The target is a DUF2249 domain-containing protein from Halobacteria.

Target sequence: MHTRLATRQTSMYSIEGVFDRTDAPADRPRDHLDVRSMGPPNPLAKTLERLPELDDDVVLVQRNDRVPQFLLPKLDERGYAYESVEREDDVVTLIWRDA

Starting nanobody, numbered sequentially along the chain: EVQLVESGGGLVQPGGSLRLSCAASGFKFFARSMSWVRQAPGKGLEWIGRIYSRGSTDYNPSLKSLVTISRDNSKNTLYLQMNSLRAEDTATYYCATGVVHIGGKMYFLYWGQGTTVTVSS

In silico complex, binder last:
């Protein structure tokens, strides 16, 4: 897996601003999961445990202290869509199913 | 797993047009935003634009008048139409997906190998 830098002008966002700048459906119900206080492997495990418990129309708003780089390929394997946005104090990853 | 393969590059004269393609496999293409990025020789990466899963587009303002991004979900293919090409558009062009926004910049988890466009008289 190769991550390569590409430049786009963006600004820091509220959660609504994160939705506006991503492909995540802003009009769906949201569930929030804050994993910033967890040590490995709990952020990955708790996120993967939560997702199947949510209704298909719910967007999981995960907050982490870093990009959840090991989670994202697992989301691909399980058919989830996602987008991550670093903010001043956290990284928000929006995770959803295409309905 | 995830594979992106660009094609359509080549030599073109200034003022010409070219359409690039990106064949995608190994993920649900219809559900993902897709981006084009280019890298001129000796330069850094320059994001061109993205097309959202539902078809809307967002472009680098400096390139907006020169490019059009489209997609065909039935063929799992992303397109970049470039017009009025200039020598400075000489670059390797990549499609990319799996976006992460860090420090106001976009990073991509998955990249194609790139296709080279040379604009020269």
């Amino acid at each position: 897996m190769h991550t390569r830098l590409a430049t786009r002008q963006t600004s820091m966002y509220s959660i609504e601003g994160v939705f506006d700048r991503t492909d995540a459906p802003a009009d769906r119900p949201r569930d929030h999961l804050d994993v910033r206080s967890m040590g490995p492997p709990n952020p990955l495990a708790k996120t993967l445990e939560r997702l199947p418990e949510l209704d298909d129309d719910v967007v999981l708003v995960q907050r982490n202290d870093r990009v959840p780089q090991f989670l994202l390929p697992k989301l691909d394997e399980r058919g989830y869509a996602y987008e991550s946005v670093e903010r001043e104090d956290d990284v928000v990853t929006l995770i959803w199913r295409d309905a | 797993e995830v594979q992106l393969v660009e094609s359509g590059g080549g030599l073109v004269q200034p003022g010409g047009s070219l359409r690039l393609s990106c064949a995608a496999s190994g993920f649900k293409f219809f559900a993902r935003s897709m981006s084009w990025v280019r890298q001129a020789p000796g330069k850094g990466l320059e994001w061109i634009g993205r097309i959202y899963s539902r078809g809307s587009t967002d472009y680098n303002p400096s390139l907006k008048s020169l490019v059009t991004i489209s997609r065909d979900n039935s063929k799992n293919t992303l397109y970049l139409q470039m017009n009025s090409l200039r020598a400075e558009d000489t670059a390797t062009y990549y499609c990319a997906t799996g976006v992460v926004h860090i420090g106001g910049k976009m990073y991509f988890l998955y990249w194609g190998q790139g296709t080279t466009v040379t604009v020269s008289s």

All structures and binding effects here are model predictions, and experiments might show something different.

## Round 1: Position 100

The first swap is valine 100 to isoleucine in the binder's CDR3, where the valine rests against target Val67 and Ser84. Predicted binding comes out level with the starting sequence, which remains the working design. The longer side chain also reaches target Leu72, and binder Ser33 gains a hydrogen bond to target Glu83, without evident benefit.

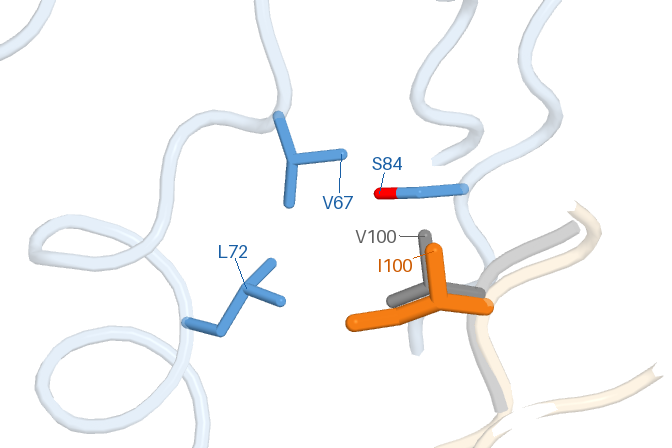
Valine 100 to isoleucine, with the old side chain gray, the new one orange, and target Val67, Leu72 and Ser84 blue. In every panel, a dashed line is a polar contact in that particular model; the text goes by what most predictions agree on, which may be fewer bonds.

## Round 2: Position 106

Methionine 106 to valine changes a CDR3 residue with no lasting target contact. The binder's predicted hold loosens, and methionine stays. The variant cannot be placed reliably on the target, so contacts do not explain the loss.

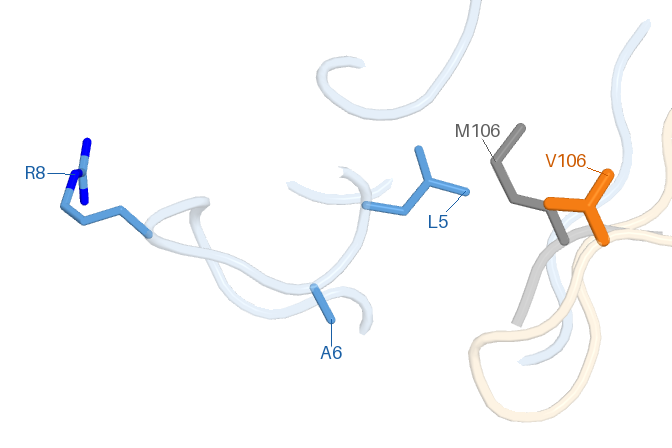
Methionine 106 to valine, with target Leu5, Ala6 and Arg8.

## Round 3: Positions 100 and 110

Valine 100 to isoleucine returns alongside tyrosine 110 to arginine, both in CDR3. The valine touches target Val67 and Ser84, while the tyrosine hydrogen-bonds to Asp76 on a target helix. The model suggests that the pair enhances recognition, and both enter the working design.

Arg110 forms a salt bridge with Asp76, and Ile100 again reaches target Leu72. The pose shifts, bringing binder Leu109 against target Pro73 and costing binder Arg50 its bond to the target's Arg21 backbone. Since Ile100 alone is neutral, the charge pairing probably helps, though the swaps may act together.

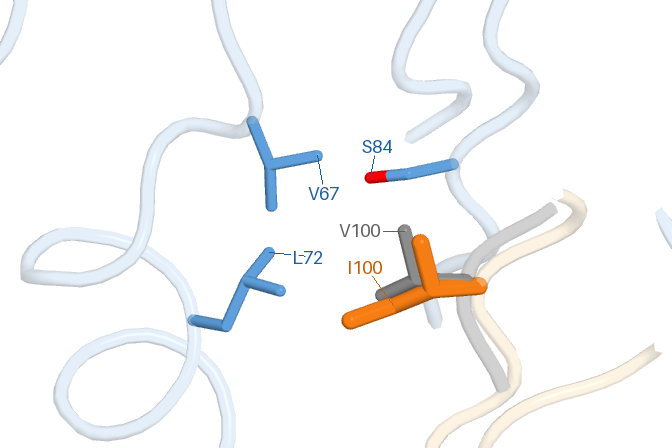
Valine 100 to isoleucine, with target Val67, Leu72 and Ser84.

## Round 4: Position 28

Lysine 28 to threonine alters a CDR1 residue lying against Gly79 in a target loop. The interface is predicted to bind far better, and the swap is kept. Thr28 hydrogen-bonds to the Gly79 backbone, which likely suits a short hydroxyl side chain better than a long, flexible lysine.

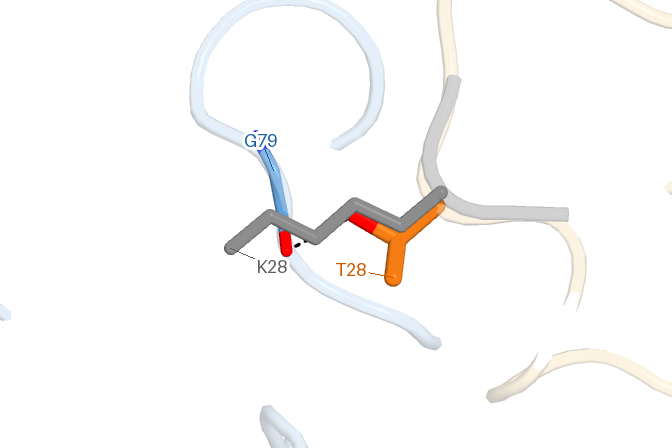
Lysine 28 to threonine, with target Gly79.

## Round 5: Position 109

Leucine 109 to isoleucine reshapes a CDR3 side chain touching target Leu72 and Pro73. The binder is expected to hold on more tightly than the working design, so Ile109 is carried forward. It retains those neighbours and adds target Tyr82, suggesting that branching nearer the backbone fits this hydrophobic patch better.

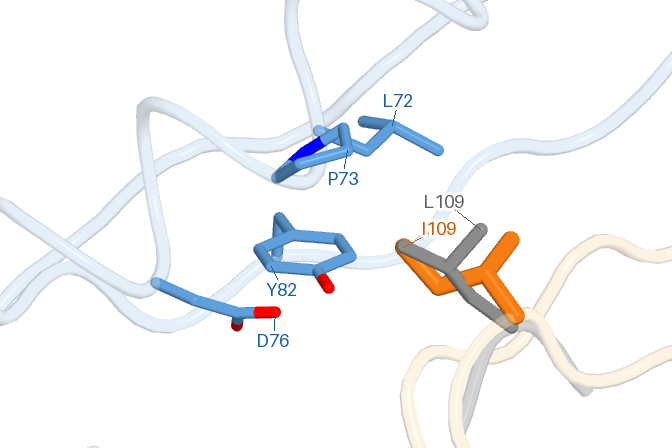
Leucine 109 to isoleucine, with target Leu72, Pro73, Asp76 and Tyr82.

## Round 6: Positions 30 and 98

Phenylalanine 30 to lysine in CDR1 comes with glycine 98 to phenylalanine in CDR3. Binder Phe30 leans on target Asp98, and binder Gly98 just grazes target Tyr82. The pair is predicted to leave the binder far less able to bind, and both are dropped. No dependable pose emerges. A ring may not fit where glycine sits, but neither swap is tested alone.

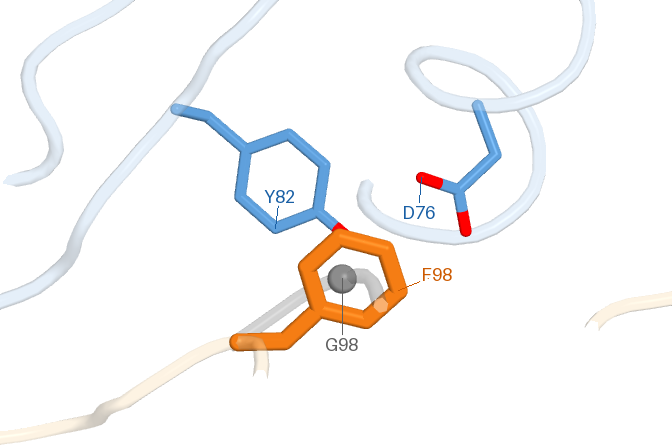
Glycine 98 to phenylalanine, with target Asp76 and Tyr82.

## Round 7: Positions 26 and 52

This round combines glycine 26 to arginine in CDR1 with tyrosine 52 to arginine in CDR2. The glycine brushes target Asp76, and the tyrosine lies against target Asp23. The computed result is a large loss of binding, so the working design stands.

Arg52 forms a salt bridge with Asp23, while Arg26 finds no stable partner. Binder Ser33 and His101 lose hydrogen bonds to target Asp23 and Arg21, respectively. Either swap could be responsible, and the disturbance may outweigh the new charge pair.

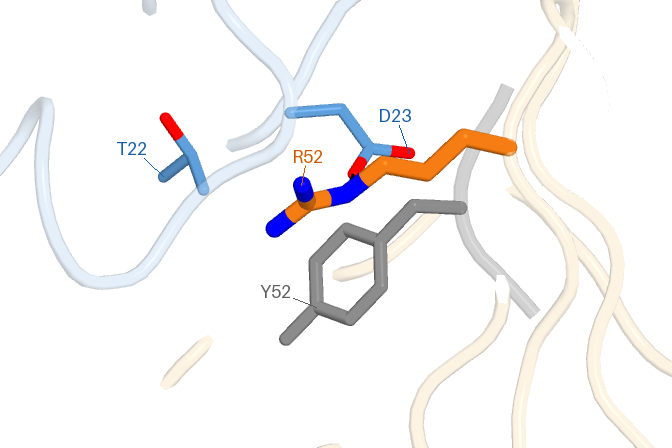
Tyrosine 52 to arginine, with target Thr22 and Asp23.

## Round 8: Positions 53 and 110

Serine 53 to aspartate in CDR2 accompanies arginine 110 to lysine in CDR3. The serine hydrogen-bonds to target Asp23 through backbone and side chain, and the arginine pairs with target Asp76. The modelled hold loosens greatly, and neither swap is kept. The pose is uncertain. Repulsion between Asp53 and target Asp23 is plausible, though the lysine may also contribute.

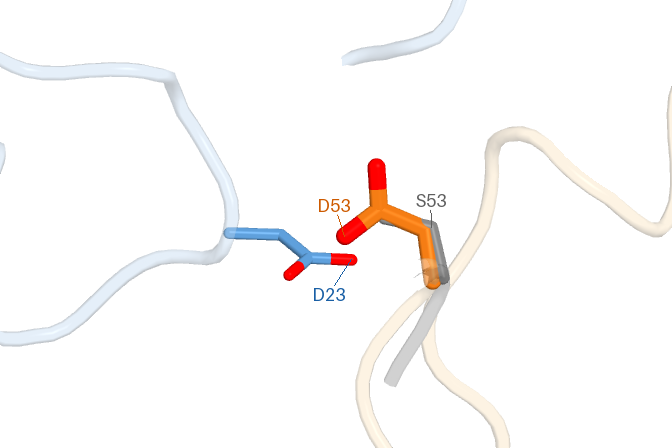
Serine 53 to aspartate, with target Asp23.

## Round 9: Position 32

Arginine 32 to leucine replaces a CDR1 residue that forms a salt bridge with target Asp76 and touches target Ala81 and Tyr82. The model suggests that this severely hinders recognition, so arginine stays.

Of those partners, leucine keeps only Ala81. Nearby, binder Phe27 replaces binder Val2 against Asp76, and binder Arg110 gains a salt bridge with target Glu77. These adjustments apparently cannot make up for the arginine's charge and reach.

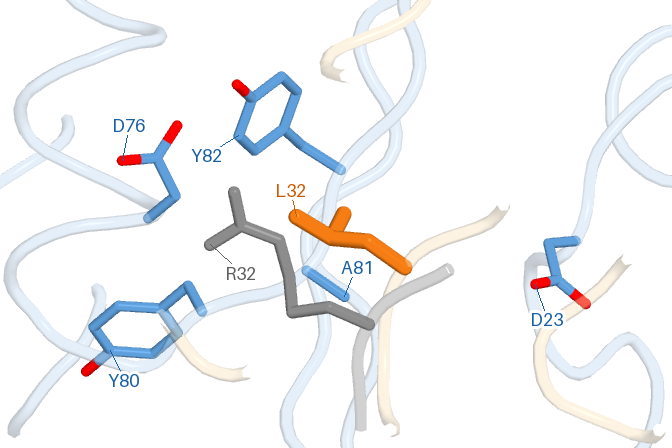
Arginine 32 to leucine, with target Asp76, Tyr80, Ala81 and Tyr82.

## Round 10: Position 30

Phenylalanine 30 to serine changes the CDR1 residue resting on target Asp98. The binder is predicted to grip more tightly than the working design, and Ser30 is adopted.

Serine hydrogen-bonds to Asp98, probably a better match for an acidic residue than a nonpolar ring. Binder Ala31, Arg32 and Arg50 also gain hydrogen bonds to target Trp96, Tyr80 and Arg21, respectively, while binder His101 loses its bond to Arg21.

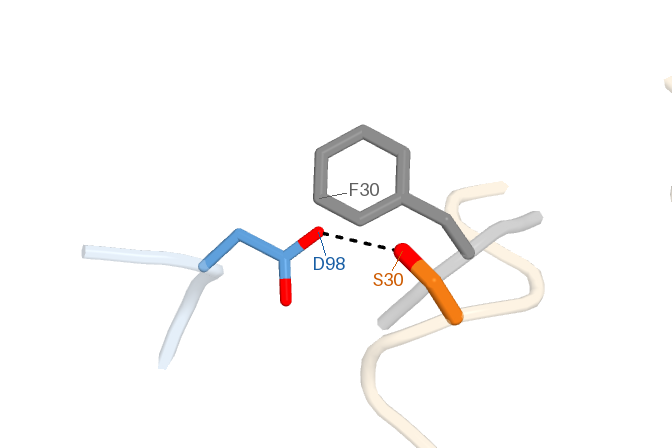
Phenylalanine 30 to serine, with target Asp98.

## Round 11: Positions 33 and 50

Serine 33 to tyrosine in CDR1 is paired with arginine 50 to lysine in CDR2. The serine hydrogen-bonds to target Asp23 and Glu83, while the arginine pairs with Glu83 and bonds to the target's Arg21 backbone. The variant is expected to bind far worse and is set aside. It has no trustworthy pose. Crowding by tyrosine or lysine's shorter reach could each disrupt this polar cluster.

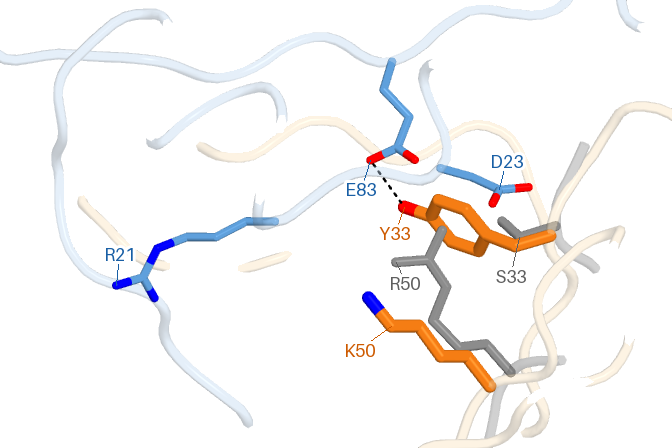
Serine 33 to tyrosine and arginine 50 to lysine, with target Arg21, Asp23 and Glu83.

## Round 12: Position 52

Tyrosine 52 to asparagine shortens the CDR2 side chain beside target Asp23. This is predicted to leave the binder less able to bind, and tyrosine remains. Asn52 still touches Asp23, but binder Ala31, Ser33 and Arg50 lose hydrogen bonds to the target. Both variants that replace Tyr52 lose the Ser33 bond to Asp23, so the ring may help position its neighbours.

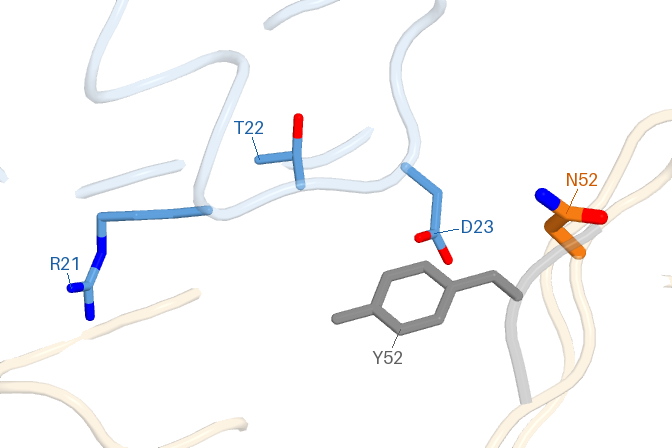
Tyrosine 52 to asparagine, with target Arg21, Thr22 and Asp23.

## Round 13: Positions 32 and 102

Arginine 32 to lysine in CDR1 joins isoleucine 102 to valine in CDR3. The arginine engages target Asp76, Tyr80 and Ala81, and the isoleucine touches target Glu86. Computed binding falls below that of the working design, which is retained.

Lys32 keeps the salt bridge but lacks the bond to the Tyr80 backbone, and Val102 still meets Glu86. Charge alone may be insufficient at position 32, although the smaller valine could share the blame.

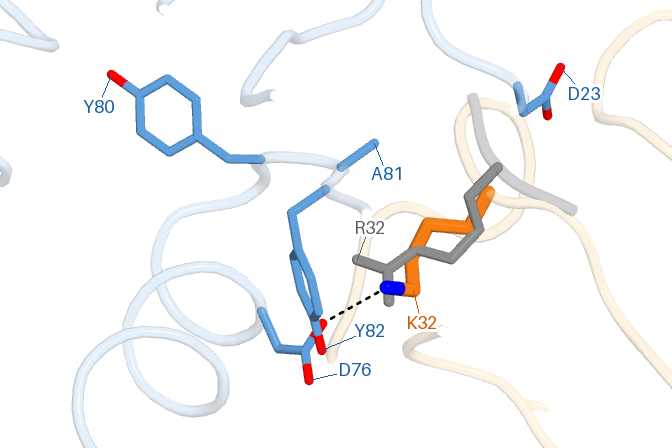
Arginine 32 to lysine, with target Asp76, Tyr80 and Ala81.

## Round 14: Position 104

Glycine 104 to serine adds a side chain where CDR3 skims target Arg21. The predicted hold is essentially unchanged, and glycine stays. Serine remains at the margin, and new contacts from binder His101 and Gly103 to Arg21 bring no apparent advantage.

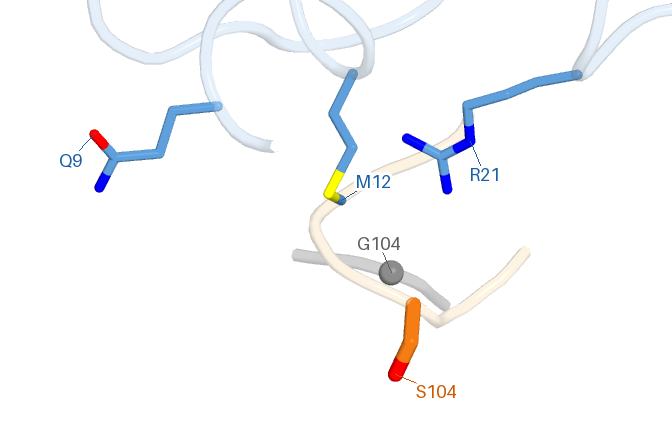
Glycine 104 to serine, with target Gln9, Met12 and Arg21.

## Round 15: Position 101

Histidine 101 to arginine changes a CDR3 residue running along a target strand, where it hydrogen-bonds to Glu83, touches Val85 and pairs backbones with Ser84 and Glu86. The model suggests much poorer recognition, so histidine is retained. Arginine preserves the other contacts but misses Glu83 despite its positive charge, implying that this bond depends on histidine's geometry.

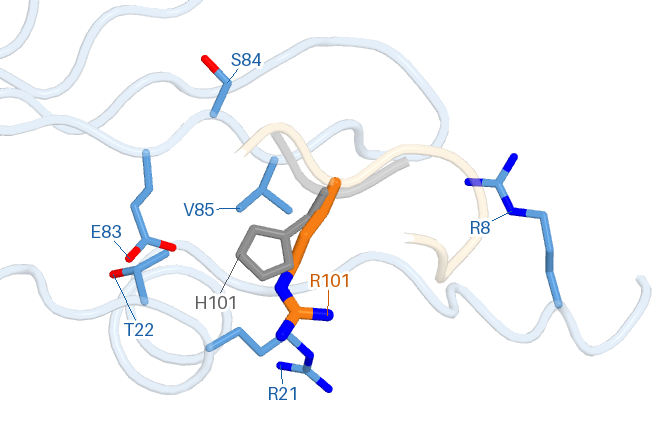
Histidine 101 to arginine, with target Glu83, Ser84 and Val85.

## Round 16: Position 99

Valine 99 to alanine trims a CDR3 residue that touches target Glu83 and pairs backbones with target Ser84. The modelled interface binds about the same, and valine stays. Alanine preserves both interactions, so the backbone probably matters more here than side-chain bulk.

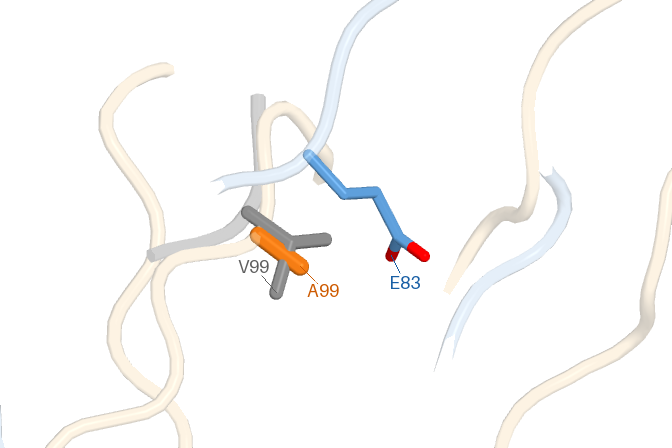
Valine 99 to alanine, with target Glu83.

## Round 17: Position 102

Isoleucine 102 to tyrosine enlarges the CDR3 residue against target Glu86. The binder is predicted to hold on more loosely than the working design, and the swap is dropped. Tyrosine adds contact with target Val67, and the binder's Gly103 backbone bonds to Glu86, so the contacts leave the loss unexplained.

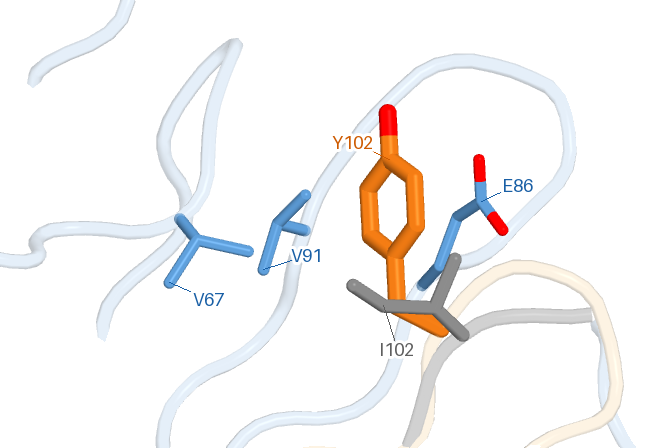
Isoleucine 102 to tyrosine, with target Val67, Glu86 and Val91.

## What the target wants

The best design overall comes from round 10 and is predicted to bind far better than the start. It carries Thr28, Ser30, Ile100, Ile109 and Arg110.

Final sequence: EVQLVESGGGLVQPGGSLRLSCAASGFTFSARSMSWVRQAPGKGLEWIGRIYSRGSTDYNPSLKSLVTISRDNSKNTLYLQMNSLRAEDTATYYCATGVIHIGGKMYFIRWGQGTTVTVSS

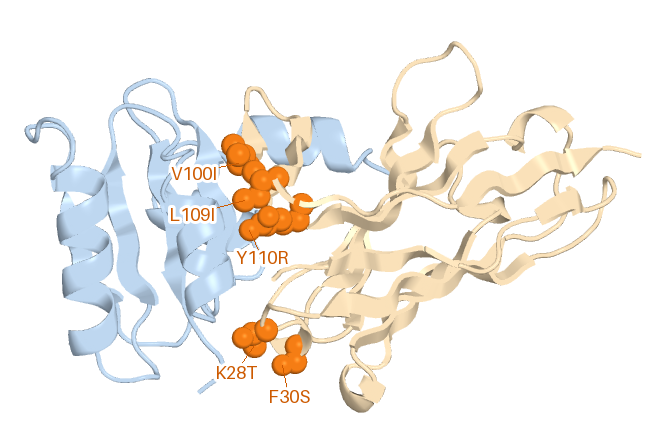
The final complex, with the target pale blue, the binder pale orange and the side chains that differ from the start as orange spheres.

The predictions favor a CDR3 whose backbone pairs with the target strand at Ser84 and Glu86, with binder His101 bonding to target Glu83. Beside that strand, target Val67, Leu72, Pro73 and Tyr82 suit branched hydrophobic residues at binder positions 100 and 109, particularly isoleucine at 109.

They also favor arginines at binder positions 32 and 110 facing target Asp76, and small hydroxyl side chains at 28 and 30 for target Gly79 and Asp98. Around target Asp23 and Glu83, they support keeping binder Ser33, Arg50, Tyr52 and Ser53, though only Tyr52 is tested alone.

Binder positions 99 and 104 tolerate the small residues tried. The predictions argue against leucine at 32, asparagine at 52, arginine at 101, tyrosine at 102 and valine at 106. Less certainly, they discourage bulk at 33 or 98 and an acid at 53. Although this site is acidic, added positive charge appears to help only where its shape fits the surrounding contacts.